Minibinder designs against archaeal elongation factor 1-beta

The target is archaeal elongation factor 1-beta, a nucleotide exchange factor in protein synthesis.

Target sequence: MDSRAPDGGFFMGEVAVKYKIMCDPDIEEVNAEGIASAMQEMNSDVGVVQMVETKPLAFGLKFVEAHCVIQEGDGTVDQFEDSIRSILGVGEVEVLEIGRL

The starting minibinder, 93 residues long: QRERERARAIKERRLARIRELARRLGMTATVRPLPGEPRRIRPSPPFAEAEGGGFYFRLQITFRRDGERQVVRDTSLERLRLLVQALERLVAQ

Predicted complex (target, then binder):
């Protein structure tokens, strides 16, 4: 991986985003592990999932934590998030951290 | 304004339900407001449309039983519903 950003006029760089993703309570046939698997296989023109993991919350509830890298651009973070929200069973999507790389 | 009052009413009903379910499981549930501004949460449709999406509560719920403790922070109507469902499943078994 190149450690220097290209010196090009139209490249904006990359943004690292950490997501917390809750399951949709009305879709019982999909659990946190199913969402995590779908995210691992997600295709996006504007970003990639680098790591995804299920974590316990309480009383058997779990959530998905995902670390993603997204092209910095007009609407790219929203587009990537919309791709996440399109996965069956995804409820709330929360940004825990966001930063330029 | 009407949407905010409805969201508060739903919040209070779900918190009351959580306290009752906790009691049936032998726990106490204590709710405490947290300082600071709400974090943005973007629920998926239809949650954003049906369940008062965008209403976010900075609060902490602490469940206690015999010195054991579980803490849930920063919740929404959707997250409260998830918690109610999880507790209902435990009570049902």
């Amino acid at each position: 991986m190149d450690s220097r950003a290209p010196d090009g006029g139209f490249f904006m760089g990359e943004v690292a985003v950490k997501y917390k993703i809750m399951c949709d309570p009305d879709i019982e046939e999909v659990n946190a592990e199913g969402i995590a698997s779908a995210m691992q296989e997600m295709n996006s023109d504007v970003g990639v999932v680098q790591m995804v993991e299920t974590k316990p919350l309480a009383f058997g509830l779990k959530f998905v934590e995902a670390h993603c890298v997204i092209q910095e651009g007009d609407g790219t973070v929203d587009q990537f998030e919309d791709s996440i929200r399109s996965i069956l069973g995804v409820g709330e999507v929360e940004v825990l951290e966001i930063g330029r790389l | 304004q009407r949407e905010r009052e409805r969201a508060r009413a739903i919040k209070e009903r779900r918190l009351a339900r959580i306290r009752e379910l906790a009691r049936r499981l032998g726990m106490t549930a204590t709710v405490r407001p947290l300082p600071g501004e709400p974090r943005r949460i973007r629920p998926s449709p239809p949650f954003a449309e049906a369940e008062g999406g965008g209403f976010y509560f900075r609060l902490q719920i602490t469940f206690r039983r015999d010195g054991e403790r579980q803490v849930v922070r920063d919740t929404s109507l959707e997250r409260l519903r998830l918690l109610v469902q999880a507790l209902e499943r435990l009570v049902a078994q």

The target site spans an acidic strand (Gly91 to Leu96), a charged helix (Asp78 to Arg85), an acidic loop around Pro25, and a hydrophobic patch including Met22, Phe59 and Leu61. All structures and binding effects described here are computed, not measured. Each design edits the current lead, initially the starting sequence.

1. What does Arg39Ile+Arg79Asn do? Binder loop residue Arg39 grazes the target strand, while helical Arg79 touches target Met22 and forms salt bridges with Glu92 and Glu94. Prediction: binding is much weaker. No reliable complex emerges. Losing those bridges is a plausible cause, but the edits' effects cannot be separated.

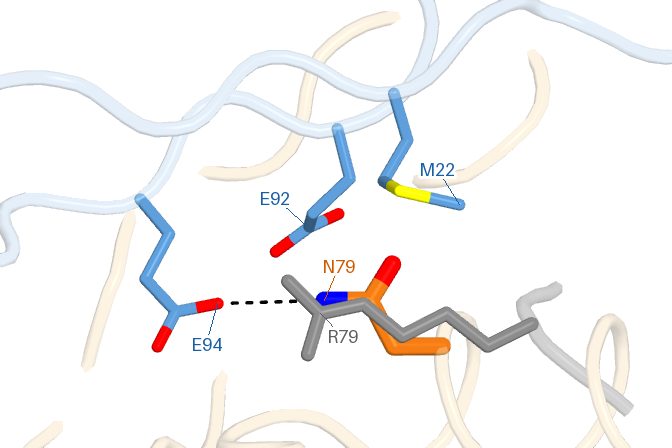
Arg79Asn is shown with the old side chain gray, the new one orange, and target Met22, Glu92 and Glu94 blue. Each close-up shows one of several predicted models, with close polar atoms joined by dashes; the text goes by what most predictions agree on, which may be fewer bonds.

2. How does Glu78Ile fare? Binder Glu78 sits on a helix near the like-charged target Glu92. Prediction: binding is much stronger, and this design becomes the current lead. Ile78 rests against target Pro25 and Glu92, probably replacing charge repulsion with nonpolar contact.

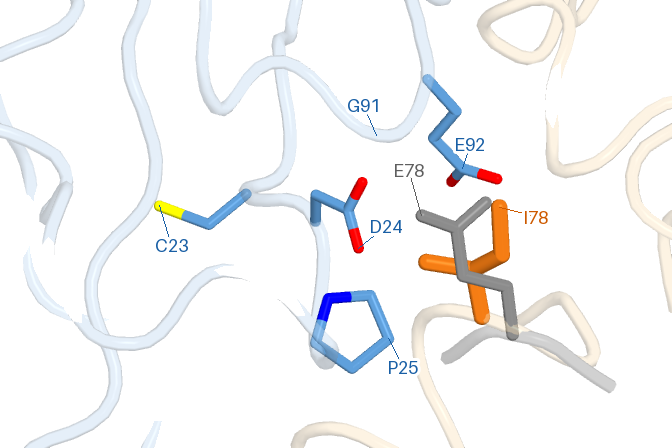
Glu78Ile is shown with target Cys23, Asp24, Pro25, Gly91 and Glu92.

3. What follows from Arg39Tyr+Gln85Trp? Binder Arg39 now lies against target Glu94 and Leu96, and helical Gln85 hydrogen-bonds to the backbone of target Pro25. Prediction: far weaker binding. Both rings only brush the target, and binder Arg40 loses its salt bridges. Either edit could be responsible.

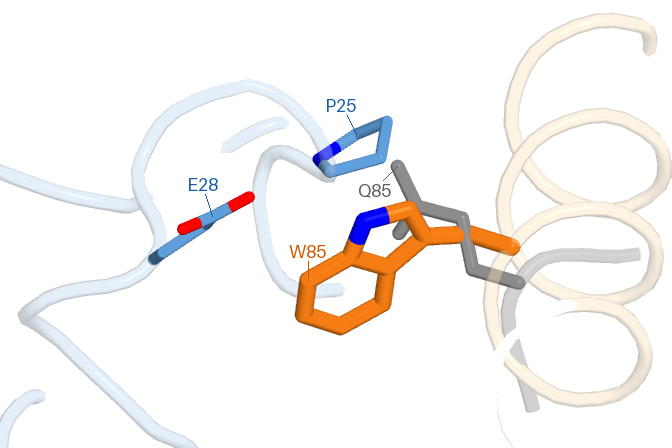
Gln85Trp is shown with target Pro25 and Glu28.

4. What happens with Arg79Asp? Binder Arg79 pairs with target Glu92 and Glu94 but also lies near the positive Lys20. Prediction: binding becomes much weaker. Asp79 pairs with target Lys20 while facing Glu92, suggesting that complementing the glutamates matters more than complementing the lysine.

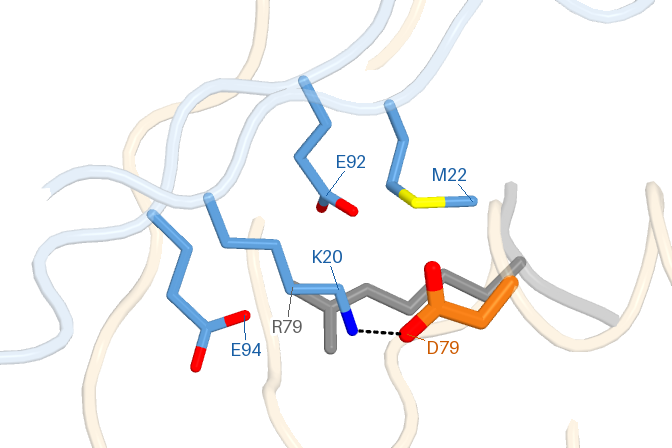
Arg79Asp is shown with target Lys20, Met22, Glu92 and Glu94.

5. How does Arg42Asn+Ser76Asn compare? Binder strand residue Arg42 forms salt bridges with target Asp78, Glu81 and Asp82 and a backbone hydrogen bond with Val93. Binder loop residue Ser76 hydrogen-bonds to target Glu92. Prediction: binding is weaker. Asn76 keeps its bond, whereas Asn42 makes no lasting contact, so losing arginine is the likelier cause, though unproven.

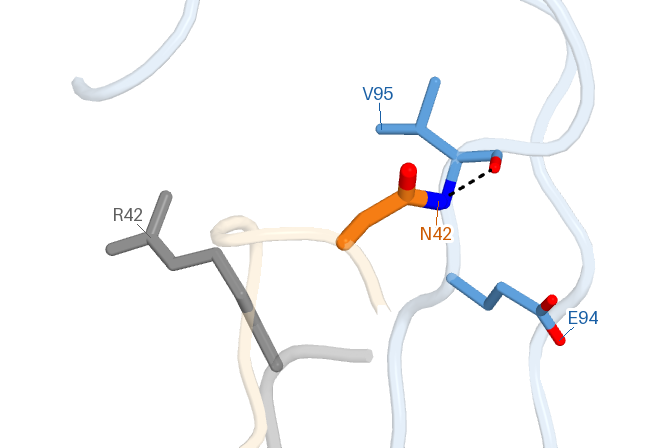
Arg42Asn is shown near target Glu94 and Val95, with the old binder overlaid on the new pose.

6. Does Arg89Tyr matter? Binder Arg89, on the interface helix, has no persistent target contact. Prediction: binding is far weaker. No dependable pose is found, and the contacts do not explain why.

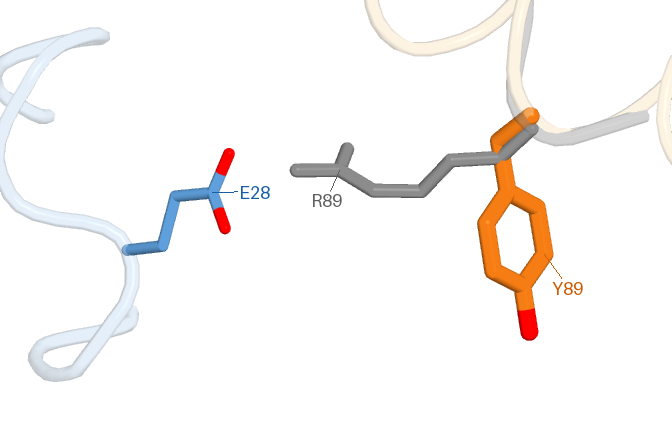
Arg89Tyr is overlaid on the earlier pose near target Glu28.

7. What does Pro43Ala change? Binder strand residue Pro43 hydrogen-bonds through its backbone to target Arg85. Prediction: binding is about the same, and the current lead stays. Ala43 only skims target Arg85, Gly91 and Glu92, so the proline ring seems dispensable.

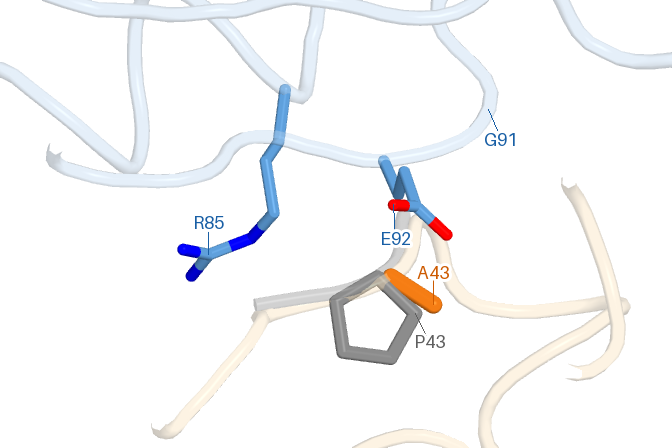
Pro43Ala is shown with target Arg85, Gly91 and Glu92.

8. What about Arg81Tyr? From the binder helix, Arg81 touches target Pro25 and forms a salt bridge with Asp26. Prediction: much weaker binding results. Tyr81 retains the proline contact but not the bridge, suggesting that this acidic loop favors a positive partner.

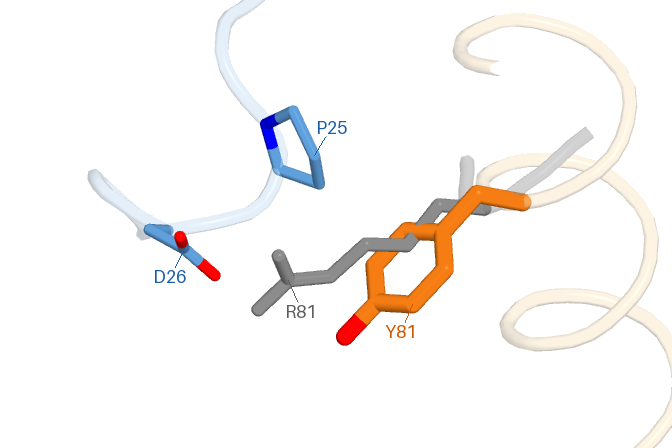
Arg81Tyr is shown with target Pro25 and Asp26.

9. How does Ser76Arg fare? The binder's small Ser76 hydrogen-bonds to target Glu92. Prediction: binding is much weaker. Arg76 gains a salt bridge to that glutamate, but binder Arg42 and Pro43 lose backbone hydrogen bonds to the target. The added bulk may disturb strand pairing.

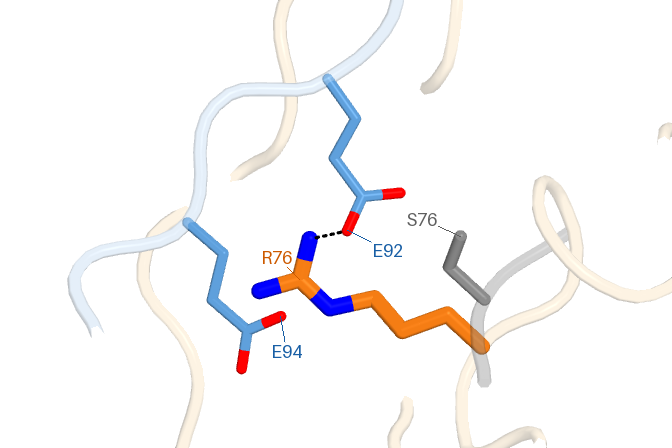
Ser76Arg is shown with target Glu92 and Glu94.

10. What is the effect of Phe47Tyr? Helical binder residue Phe47 lies against target Asp24 and Pro25. Prediction: binding is essentially unchanged, and the edit is not kept. Tyr47 adds hydrogen bonds to target Asp24 and Asp26, perhaps offset by the cost of displacing water or by contacts lost at binder Gln70.

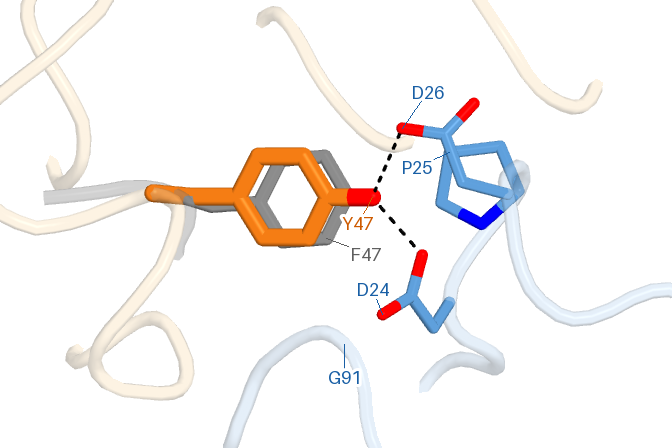
Phe47Tyr is shown with target Asp24, Pro25, Asp26 and Gly91.

11. What does Leu82Phe do? On the binder helix, Leu82 nestles among target Met22, Cys23, Pro25 and Leu61. Prediction: binding comes out far weaker. Phe82 keeps these contacts except Cys23. The larger, rigid ring may fit poorly, though the contacts hardly explain so large a drop.

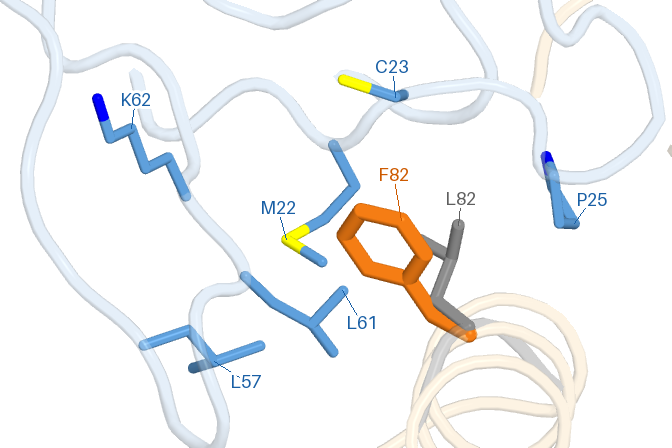
Leu82Phe is shown with target Met22, Cys23, Pro25 and Leu61.

12. How does Arg39Tyr+Gln70Ser compare? Binder Arg39 touches target Glu94 and Leu96. Binder strand residue Gln70 hydrogen-bonds to the backbone of target Leu57 and touches Ala58 and Phe59. Prediction: much weaker binding. The pose is uncertain. Serine may be too short to reach, but the tyrosine could also be responsible.

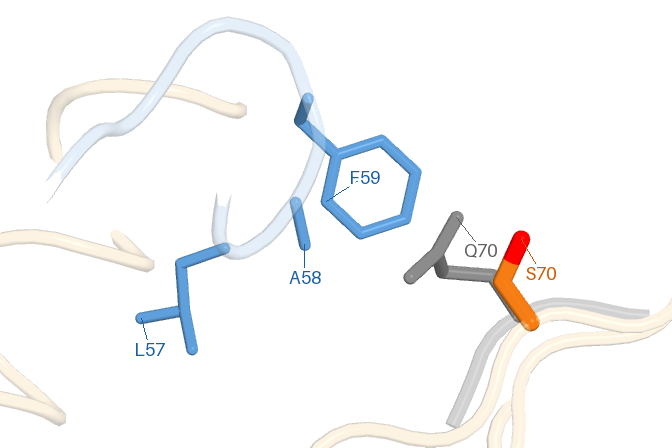
Gln70Ser is overlaid on the earlier pose near target Leu57, Ala58 and Phe59.

13. What happens with Val72Leu? Val72, on a binder strand, just grazes target Ala58. Prediction: binding is far weaker. Leu72 reaches target Leu57, Ala58 and Phe59, but the binder shifts and loses contacts with target Asp78 and Glu94. The extra bulk probably pushes it out of place.

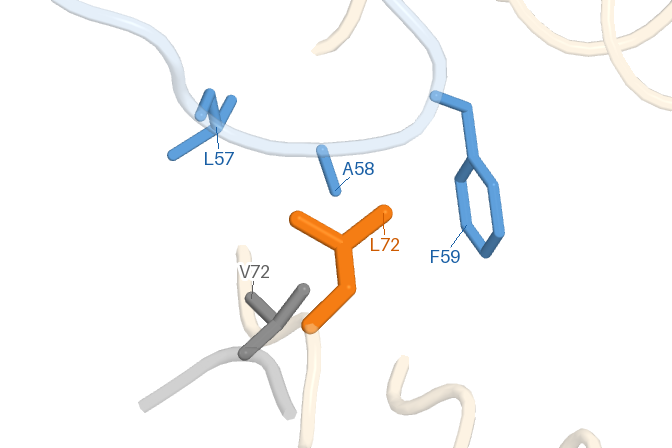
Val72Leu is shown with target Leu57, Ala58 and Phe59.

14. What follows from Arg39Ala+Pro43Phe? Binder Arg39 contacts target Glu94 and Leu96, and the binder backbone at Pro43 bonds to target Arg85. Prediction: binding becomes much weaker. No convincing complex forms. Since alanine is tolerated at position 43, phenylalanine may be too large, although neither edit is tested alone.

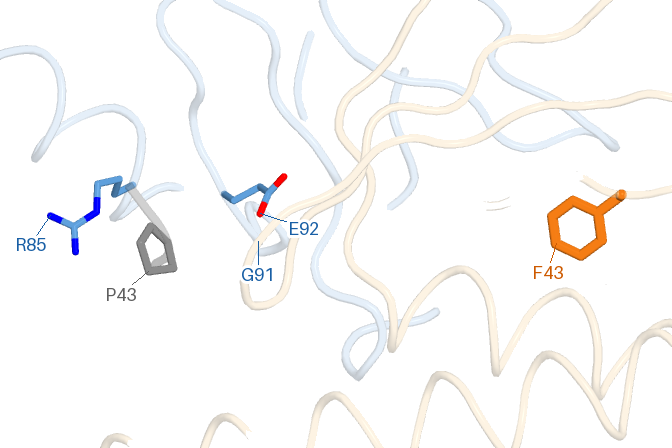
Pro43Phe is overlaid on the earlier pose near target Arg85, Gly91 and Glu92.

15. What about Leu87Tyr? Leu87, on the binder helix, presses against target Phe59. Prediction: far weaker binding. Tyr87 meets target Leu61 instead, and binder Arg40 loses its salt bridges. A larger, more polar side chain seems to rearrange the interface.

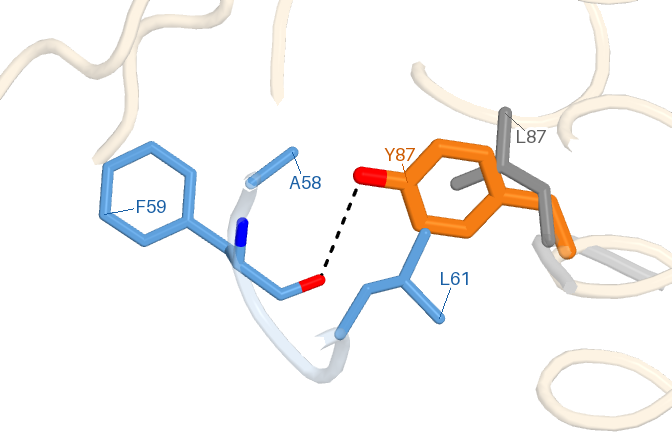
Leu87Tyr is shown near target Ala58, Phe59 and Leu61, with the old binder overlaid on the new pose.

16. How does Arg39Asn+Pro46Arg fare? Binder Arg39 touches target Glu94 and Leu96, while helical Pro46 has no lasting target contact. Prediction: binding is stronger, and both edits join the current lead. Asn39 hydrogen-bonds to target Glu94, as does binder Tyr56, and Arg46 forms a salt bridge with target Asp24. Either edit, or both, could supply the gain.

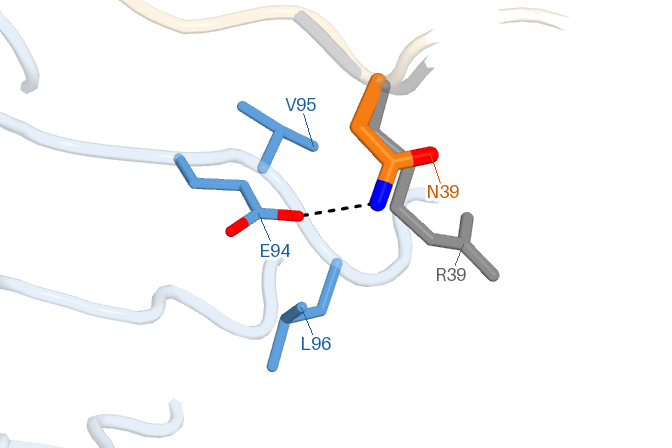
Arg39Asn is shown with target Glu94, Val95 and Leu96.

17. What does Met27Leu change? Binder loop residue Met27 rests on target Phe59. Prediction: binding is much weaker. No reliable pose remains. Branched leucine may be unable to fit against the ring as flexible methionine does.

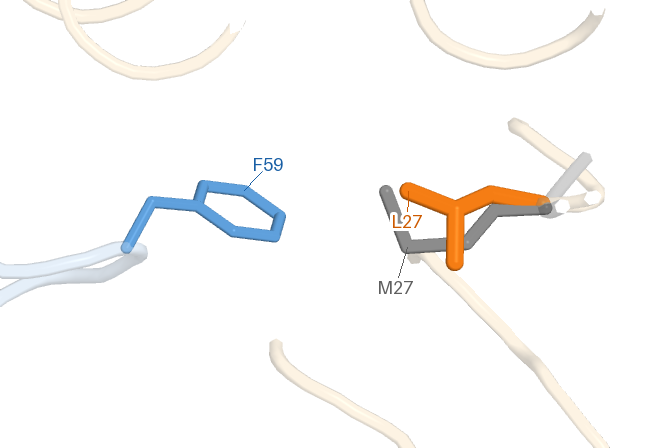
Met27Leu is overlaid on the earlier pose near target Phe59.

The best overall is design 16, carrying Arg39Asn+Pro46Arg+Glu78Ile, with predicted binding much stronger than at the start.

Its sequence: QRERERARAIKERRLARIRELARRLGMTATVRPLPGEPNRIRPSPRFAEAEGGGFYFRLQITFRRDGERQVVRDTSLIRLRLLVQALERLVAQ

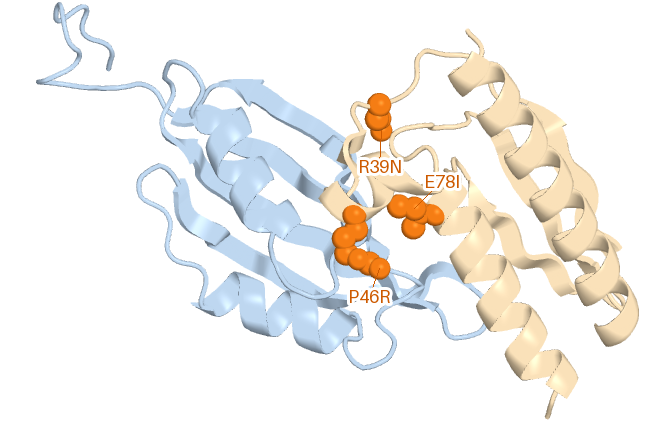
The final complex shows the target pale blue, the binder pale orange, and the side chains of Arg39Asn+Pro46Arg+Glu78Ile as orange spheres.

The predictions favor a binder that meets the target's acids with arginines at binder positions 40, 42, 79 and 81, and pairs with the target strand through the backbone at 40, 42 and 44. Binder Asn39 and Arg46 are favored as a pair. Position 78 prefers nonpolar isoleucine to glutamate, 76 suits a small hydrogen-bonding residue, and 47 accepts phenylalanine or tyrosine. Binder Met27, Leu82 and Leu87 cover the hydrophobic patch, where shape appears to matter. The predictions disfavor negative charge near target Glu92, extra bulk at binder positions 72, 76, 82 and 87, leucine at 27, and tyrosine at 81 or 89.